Designing a small binder for a Peronosporaceae kinase domain-containing protein

The target is a protein kinase domain-containing protein from Peronosporaceae.

Target sequence: MQEVRSIFGLLWQLHANGLVHGDPRPPNVILYEERPLWIDHVEVQEASPHLREIDVEILTRSILSISRTVLLDPALKQLIDNYAKSATQEDMNLLAEEVYQCLVISN

Starting binder sequence: PPRLLVELYKEFRRDLHALIRQLHLLDRADQRVVMDGLFRVYDAFMAEFGRIYEAGGADAARAVRALRRQYKKDLKEIERYIRRHRRQ

Co-folded model of the target and the binder:
């Protein structure tokens, strides 16, 4: 749980500063004593709701190993949509918690 | 001044990553010292970056130049530490 929350929190920090990552996948993060850091940037751009949605969908699918062609569970889709619109830490945390629960169930 | 901030962030990340790639030159104790320092620089950079972003404003270009100078100075000190402590 802590690692999943930390990675989503790191992405939120970028969004809160007006940026989107462009390819926010776990291999692009290093963890040092549970602190994450992005080590690659593909298409850093100015944030928007649509671009935030793309960022968090990429991260969600990458953590859960869900192909781009598979429809996301409605609960996940709703949490992604809520976060993309609000850009709040609270909504990012709700998304991260649901992703963690999905990860636990799938294992 | 979103463009200035995007380019500043990209530059910072490249410089930070370049130092992370040098960690293998150090023993584990020195890797910890360097990583602790890098996170301090990162936290300070992101705090000031956020302040510039929220202010928006007329002096963004000056603030961006000042932040660039400060983070490069901070990373240079860490680079010197790596150079002094690298394994032969």
């Amino acid at each position: 749980m802590q690692e999943v929350r930390s990675i989503f929190g790191l992405l939120w920090q970028l969004h809160a500063n007006g940026l989107v990552h462009g390819d926010p996948r776990p291999p692009n993060v290093i963890l040092y004593e549970e602190r994450p850091l992005w080590i690659d940037h593909v298409e850093v751009q100015e944030a928007s709701p649509h671009l935030r949605e793309i960022d968090v969908e990429i991260l969600t699918r990458s953590i859960l190993s869900i192909s781009r062609t598979v429809l996301l569970d409605p609960a996940l889709k709703q949490l992604i949509d809520n976060y993309a619109k609000s850009a709040t830490q609270e909504d990012m945390n709700l998304l991260a918690e649901e992703v963690y629960q999905c990860l636990v169930i799938s294992n | 001044p979103p463009r200035l901030l995007v380019e500043l962030y990209k530059e910072f990340r490249r410089d930070l990553h370049a130092l992370i790639r040098q960690l293998h030159l150090l023993d584990r104790a020195d890797q910890r010292v360097v990583m602790d320092g890098l996170f301090r620089v990162y936290d300070a950079f992101m705090a000031e970056f956020g302040r510039i972003y929220e202010a928006g404003g007329a002096d963004a270009a000056r603030a961006v130049r000042a932040l660039r100078r400060q983070y490069k100075k901070d990373l240079k000190e860490i680079e010197r530490y790596i150079r002094r402590h690298r394994r032969q």

Nothing here comes from experiment: every structure and every effect on binding is a computed prediction.

Variant 1. Q: What is the expected affinity change when the starting binder takes Tyr9→Val + Arg13→Ser? A: A decrease. Both positions lie on the binder's first helix, where Tyr9 rests against target Leu14, Leu19 and Val44, while Arg13 lies along target Trp38 and His41 and hydrogen-bonds to the Trp38 backbone. The shorter replacements may not reach these partners, but the variant cannot be placed reliably on the target. The starting design remains the running best.

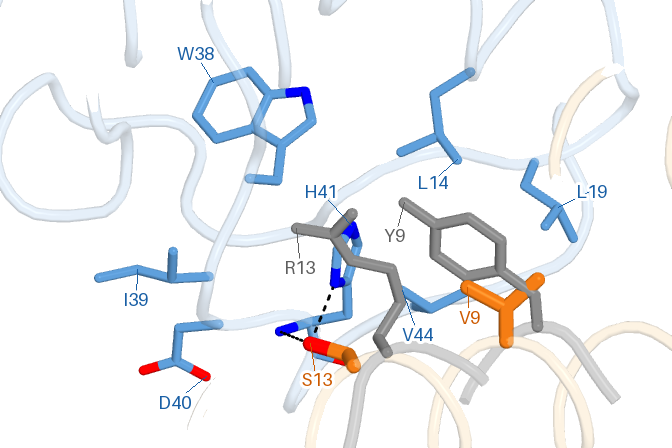
Tyr9→Val and Arg13→Ser near target Leu14, Leu19, Trp38 and His41, with old side chains gray, new ones orange and target residues blue. The close-ups each come from a single predicted structure, whose polar contacts are dashed; only those that persist from model to model count as bonds in the text.

Variant 2. Q: By your best estimate, does Met35→Ile + Phe39→His strengthen, weaken or preserve binding? A: Weakens it greatly, by this estimate. On the binder's second helix, Met35 touches target Tyr32, and Phe39 covers target Tyr32, Arg35 and Leu37. A smaller, more polar histidine plausibly suits that largely nonpolar surface less well, though no dependable complex emerges and isoleucine could share the blame.

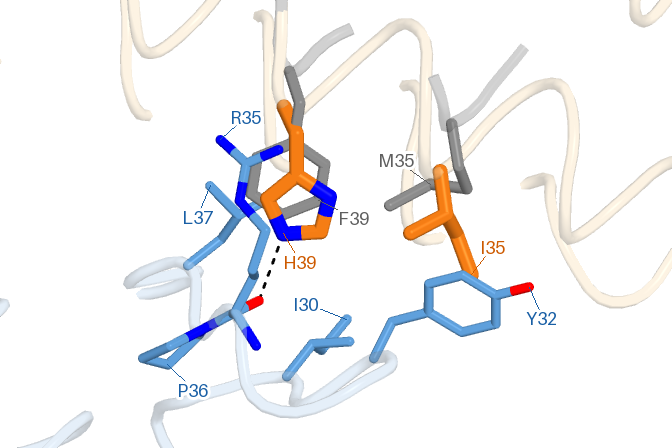
Met35→Ile and Phe39→His beside target Tyr32, Arg35 and Leu37.

Variant 3. Q: Is Pro2→Arg + Val6→Leu + His17→Arg predicted to make the binder stickier? A: No, less sticky in the prediction. Along the first helix, Pro2 has no lasting partner, Val6 nestles against target Leu19, Val44 and Gln45, and His17 touches target Ile39 and hydrogen-bonds to its backbone. Larger side chains might crowd the latter two sites, but the variant's position is too uncertain to tell.

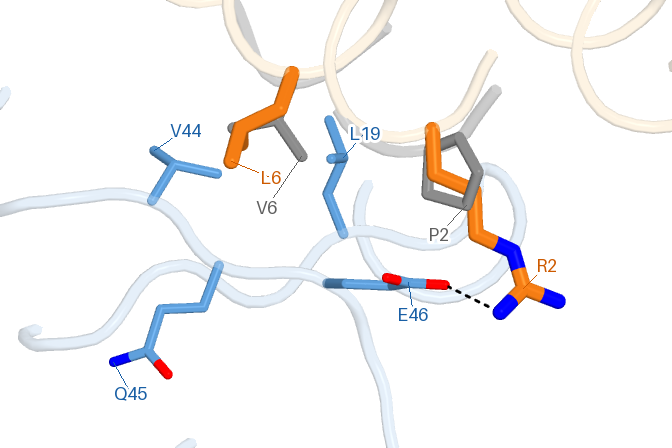
Pro2→Arg and Val6→Leu near target Leu19, Val44, Gln45 and Glu46.

Variant 4. Q: What affinity change is expected for His17→Tyr + Met35→Ile? A: A decrease. Tyrosine puts its polar group farther out than histidine does, which may spoil the hydrogen bond to the target's Ile39 backbone. Isoleucine is shorter and stiffer than the methionine that meets target Tyr32. With no trustworthy arrangement of the two proteins, either explanation remains open.

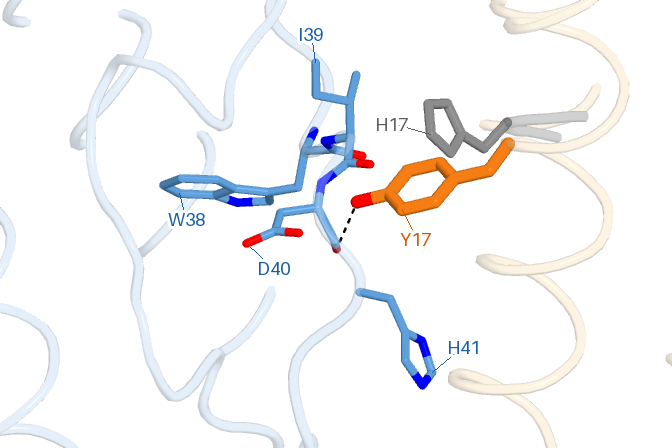
His17→Tyr beside target Trp38, Ile39 and His41.

Variant 5. Q: Would you estimate that Met46→Gly + Tyr53→Asn strengthens, weakens or preserves binding? A: Weakens it sharply, by this estimate. Both original residues reach from the second helix to target Asn17, and Tyr53 also covers target Gly18. Glycine removes a side chain and tends to loosen helices, while asparagine offers less surface than tyrosine. Those are likely costs, although the variant finds no convincing placement.

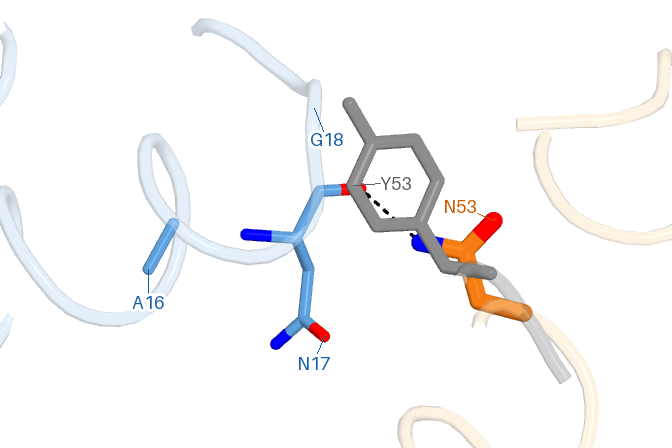
Tyr53→Asn beside target Ala16, Asn17 and Gly18.

Variant 6. Q: Should we expect a stickier binder from Tyr9→Phe + Arg32→Thr + Phe49→Leu? A: No, it is predicted to be much less sticky. Binder position 9 loses its hydroxyl. On the second helix, position 32 loses the charge that pairs with target Glu33, and position 49 loses the ring lying against target Asn17 and Leu19. The resulting complex is too uncertain to show which loss matters most.

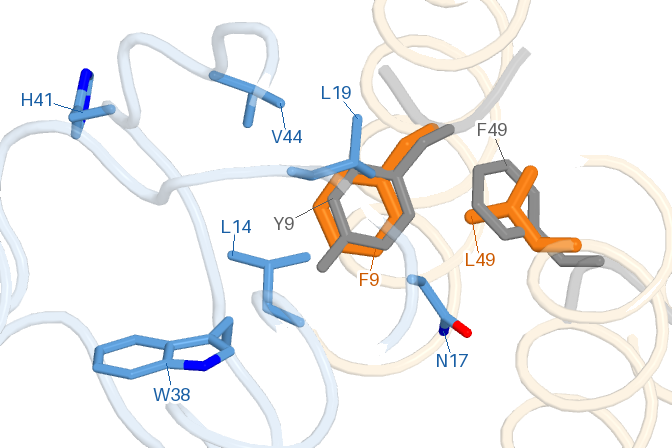
Tyr9→Phe and Phe49→Leu near target Leu14, Asn17, Leu19 and Val44.

Variant 7. Q: What is the expected affinity change for Phe39→Tyr + Tyr53→Ala? A: A large decrease. Tyrosine adds a hydroxyl to the ring facing target Tyr32, Arg35 and Leu37, which could be costly if buried without a partner. Alanine removes most of the side chain covering target Asn17 and Gly18. No reliable bound structure is available to test either idea, and the starting design is still the running best.

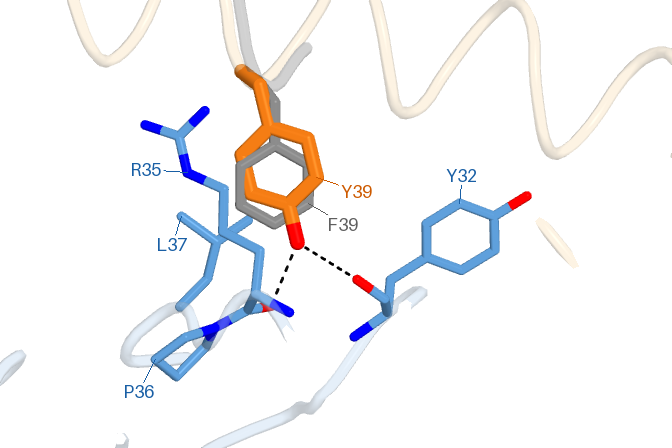
Phe39→Tyr beside target Tyr32, Arg35 and Leu37.

Variant 8. Q: What is your best estimate for Arg13→Gly + Tyr53→Arg: stronger, weaker or unchanged binding? A: Much stronger, by this estimate. Arg53 keeps tyrosine's contacts with target Asn17 and Gly18 and adds hydrogen bonds to the backbone of target Ala16 and Asn17. Arginine's donors suit the free carbonyls typical of a helix end. Gly13 gives up target Trp38 and only grazes His41, while binder Lys10 gains contact with target Val42, including a backbone hydrogen bond. Removing bulk may let the first helix settle differently, but neither substitution is tested alone. Both carry forward in the new running best.

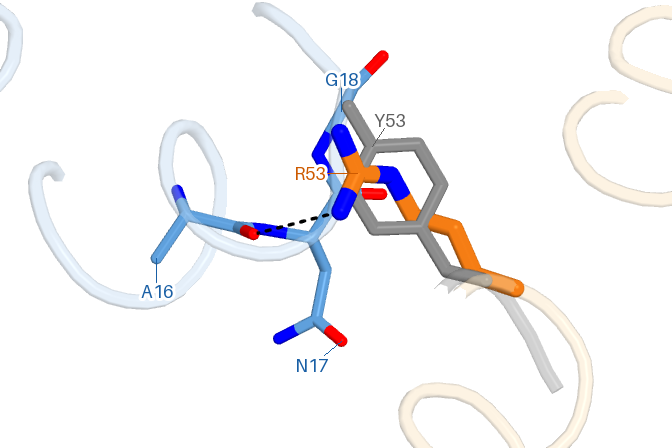
Tyr53→Arg beside target Ala16, Asn17 and Gly18.

Variant 9. Q: Does Asp36→Asn + Arg53→Asp make the binder stickier in the prediction? A: No, it comes out far less sticky. Asn36, on the second helix, removes a negative charge near target Glu33 and just brushes target Tyr32. Asp53 loses the hydrogen bonds to target Ala16 and Asn17 and hardly reaches that site. A short acid cannot donate to backbone carbonyls, a loss that probably outweighs any relief from repulsion.

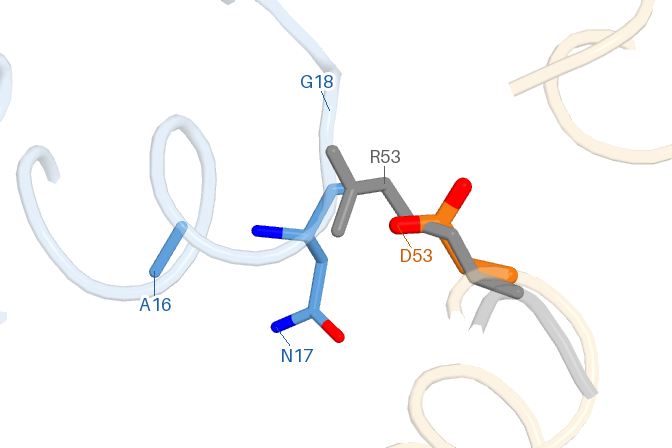
Arg53→Asp beside target Ala16, Asn17 and Gly18.

Variant 10. Q: How is affinity expected to change with Tyr9→Lys + Phe49→Trp? A: It is expected to fall steeply. In the running best, Tyr9 lies against target Leu14, Leu19, His41 and Val44 and hydrogen-bonds to His41. Lysine would bring a charge into this mostly oily patch, and tryptophan may be too broad for Phe49's place by target Asn17 and Leu19. Both are inferences, since the variant has no well-defined bound position.

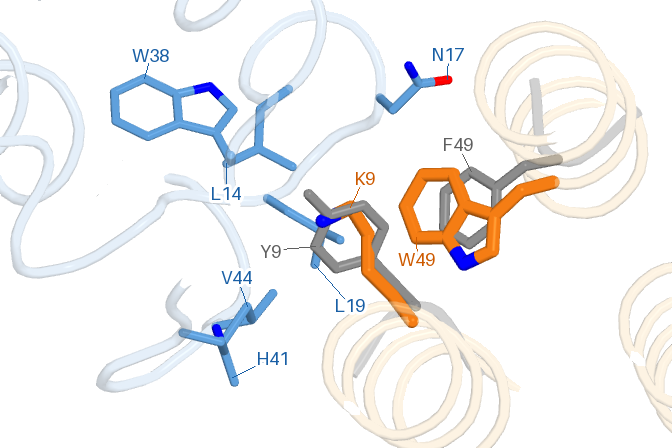
Tyr9→Lys and Phe49→Trp near target Leu14, Asn17, Leu19 and His41.

Variant 11. Q: By your estimate, does Gly13→Ala + Arg32→Tyr + Asp36→Glu strengthen, weaken or preserve binding? A: Weakens it, by this estimate. Ala13 makes fuller contact with target His41, and Glu36 has no steady partner. The binder's new tyrosine leans on target Tyr32 and Glu33 but cannot reproduce arginine's salt bridge to Glu33. The added packing may be worth less than that charge pair.

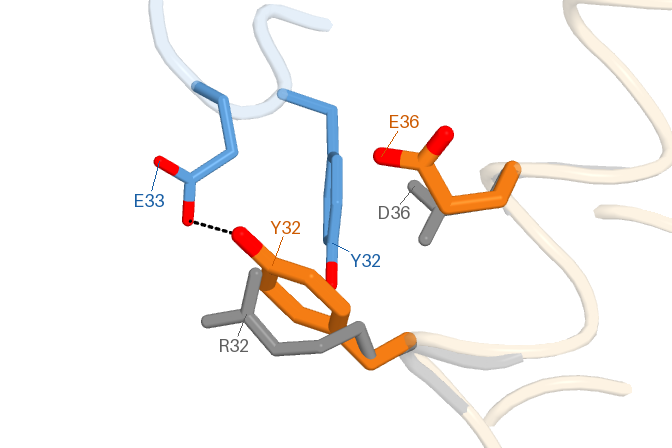
Arg32→Tyr and Asp36→Glu beside target Tyr32 and Glu33.

Variant 12. Q: Is Lys10→Leu + Gly13→Leu + Phe39→Asn expected to make the binder stickier? A: No, much less sticky, as modelled. Leu10 has no side-chain donor for the target's Val42 backbone, Leu13 restores bulk near target His41, and Asn39 replaces the ring over target Tyr32, Arg35 and Leu37 with a small polar group. Any of these could hurt, and the variant cannot be positioned with confidence.

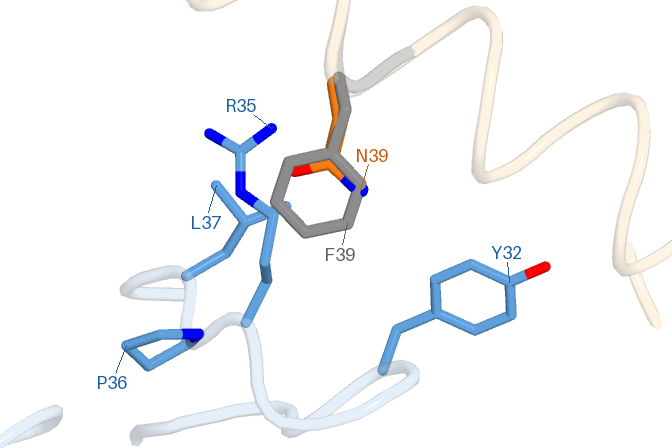
Phe39→Asn beside target Tyr32, Arg35 and Leu37, with the variant laid onto the earlier design's pose.

Variant 13. Q: What is the expected affinity change for Pro2→Asn + Asp36→Met + Asp43→Ala? A: A decrease. Pro2 touches target Glu46 in the running best, and Asn2 adds a hydrogen bond to it. Met36 trades repulsion from target Glu33 for contact with target Tyr32. Ala43, however, loses the second helix's salt bridge to target Arg35, the likeliest reason these apparent gains fall short.

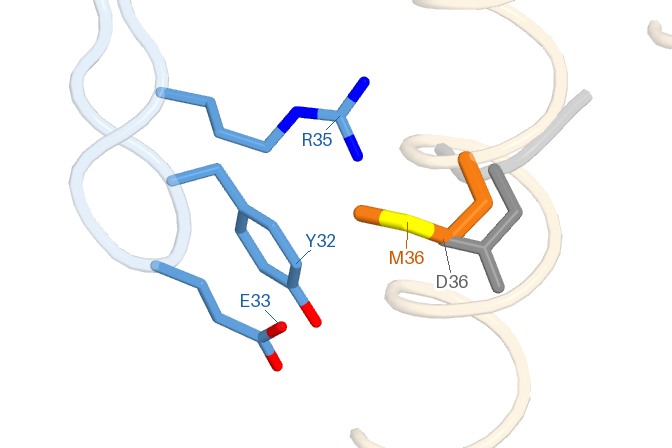
Asp36→Met near target Tyr32, Glu33 and Arg35.

Variant 14. Q: Would you estimate stronger, weaker or unchanged binding with Arg14→Asn + Arg32→Ile + Met46→Thr? A: Far weaker, by this estimate. Binder position 14, on the first helix, only skims target His41 before and after. Ile32 forfeits the salt bridge to target Glu33, and Thr46 scarcely reaches target Asn17. Binder Tyr9 also loses its hydrogen bond to target His41 and its contact with Val44, suggesting a wider loosening, although binder Asp36 no longer sits near target Glu33.

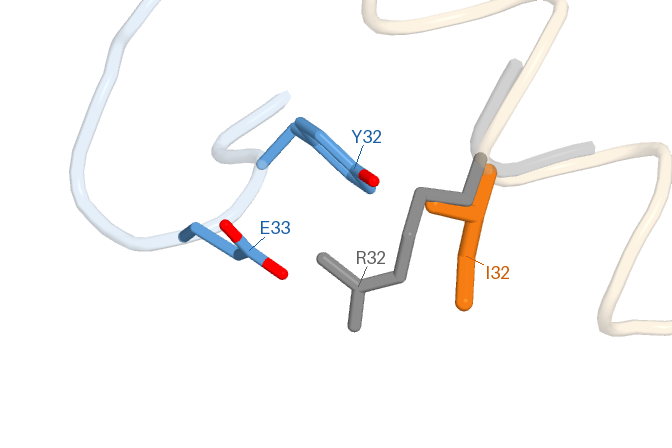
Arg32→Ile beside target Tyr32 and Glu33.

Variant 15. Q: Does the prediction make the binder stickier with Pro1→Ser + Leu16→Lys + Arg32→Lys? A: Yes, it predicts a stickier binder. Leu16, on the first helix, only grazes target Leu37, whereas lysine lays its long chain against that residue and hydrogen-bonds to the target's Trp38 backbone. This is the most plausible source of the gain, since Lys32 simply preserves the salt bridge to target Glu33 and position 1, at the binder's tip, makes no lasting contact either way. All three substitutions join the running best.

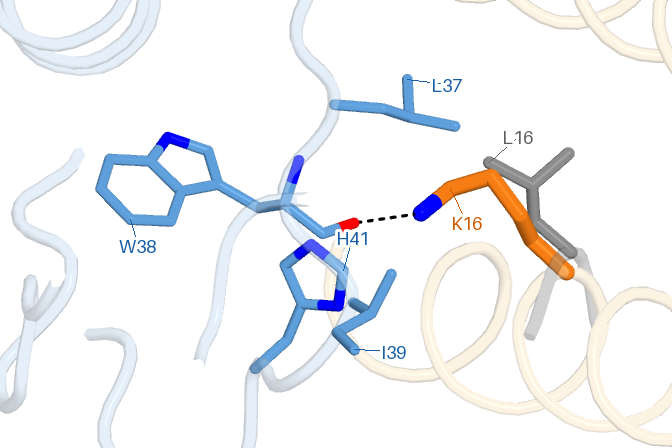
Leu16→Lys beside target Leu37 and Trp38.

Variant 16. Q: What affinity change is expected for Lys10→Leu + Ile20→Trp + Met35→Trp? A: A large decrease. Trp20, on the first helix, keeps contact with target Ile30 and adds Ile39, while Trp35 keeps target Tyr32 and adds Ile30. Leu10 adds target His41 but loses the hydrogen bond to the Val42 backbone, and binder Val6 lets go of target Glu46. The extra surface apparently fails to compensate, and the two large rings may also crowd each other.

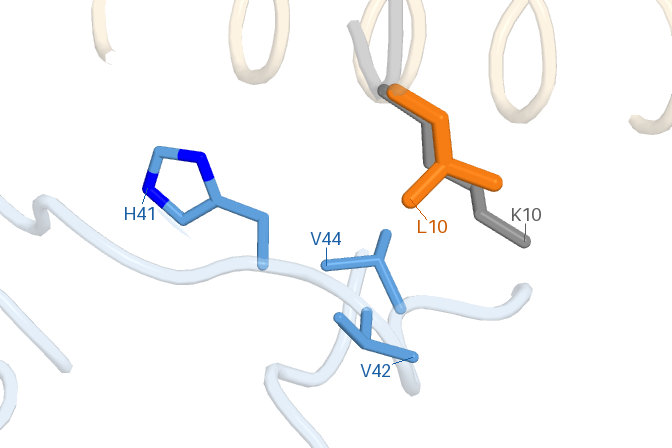
Lys10→Leu beside target His41, Val42 and Val44.

Variant 17. Q: By your best estimate, does Pro2→Asn + His17→Thr strengthen, weaken or preserve binding? A: Strengthens it, by this estimate. Asn2 again adds a hydrogen bond to target Glu46, this time with binder Asp43 intact. Thr17 retains both the contact with target Ile39 and the hydrogen bond to its backbone, so a small hydroxyl-bearing residue seems sufficient there. The gain comes despite binder Tyr9 losing its hydrogen bond to target His41, and cannot be assigned to one substitution. Both enter the running best.

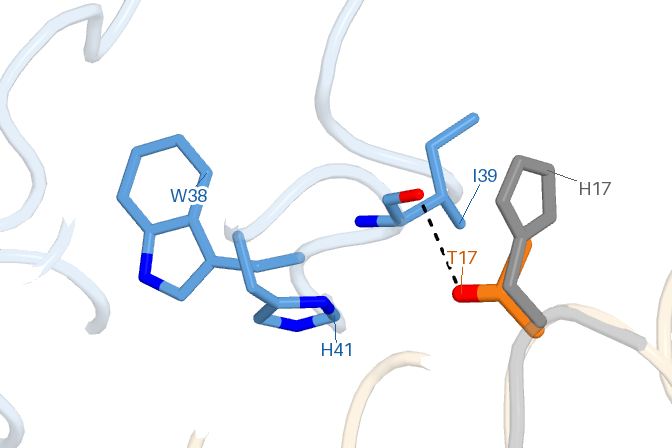
His17→Thr beside target Trp38, Ile39 and His41.

Variant 18. Q: Is Lys10→Leu + Asp43→Phe + Arg53→Phe predicted to make the binder stickier? A: No, far less sticky in the prediction. Leu10 and Phe53 still touch the target but lose their backbone hydrogen bonds to target Val42 and Asn17, respectively. Phe43 gives up the salt bridge to target Arg35 without finding another partner, and binder Thr17 stops packing against target Ile39. Nonpolar surface seems a poor substitute for these polar links.

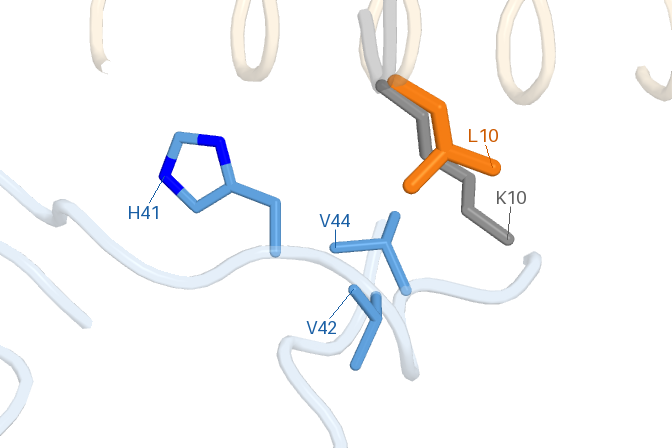
Lys10→Leu near target His41, Val42 and Val44.

The best design overall is variant 17, predicted to bind much more strongly than the start, with a confidently modelled interface. It carries Pro1→Ser + Pro2→Asn + Arg13→Gly + Leu16→Lys + His17→Thr + Arg32→Lys + Tyr53→Arg.

Final binder sequence: SNRLLVELYKEFGRDKTALIRQLHLLDRADQKVVMDGLFRVYDAFMAEFGRIREAGGADAARAVRALRRQYKKDLKEIERYIRRHRRQ

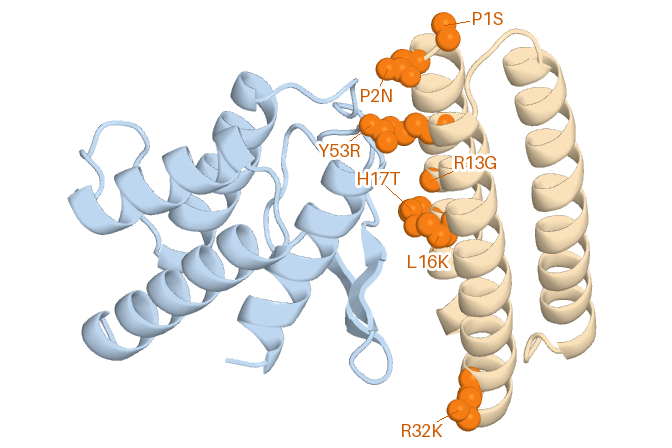
The final complex, with the target pale blue, the binder pale orange and side chains that differ from the start as orange spheres.

Because substitutions come in groups, the lessons for single positions are inferences. The predictions favor a largely nonpolar center: binder Val6 and Tyr9 against target Leu19 and Val44, Met46 and Phe49 against target Asn17, Ile20 against target Ile30, and Met35, Phe39 and Tyr42 over the patch formed by target Tyr32 and Leu37.

Around that center, they favor hydrogen-bond donors that reach the target's backbone: binder Lys10 to Val42, Lys16 to Trp38, Thr17 to Ile39 and Arg53 to Asn17. They also favor binder Asn2 beside target Glu46, a positive residue at binder position 32 for target Glu33, and an acid at position 43 for target Arg35. Glycine serves at binder position 13, despite offering almost no contact.

The predictions argue against exchanging those polar links for hydrophobic bulk, adding polarity at binder position 39, disturbing Tyr9 or Phe49, or shortening the side chains at binder positions 46 and 53.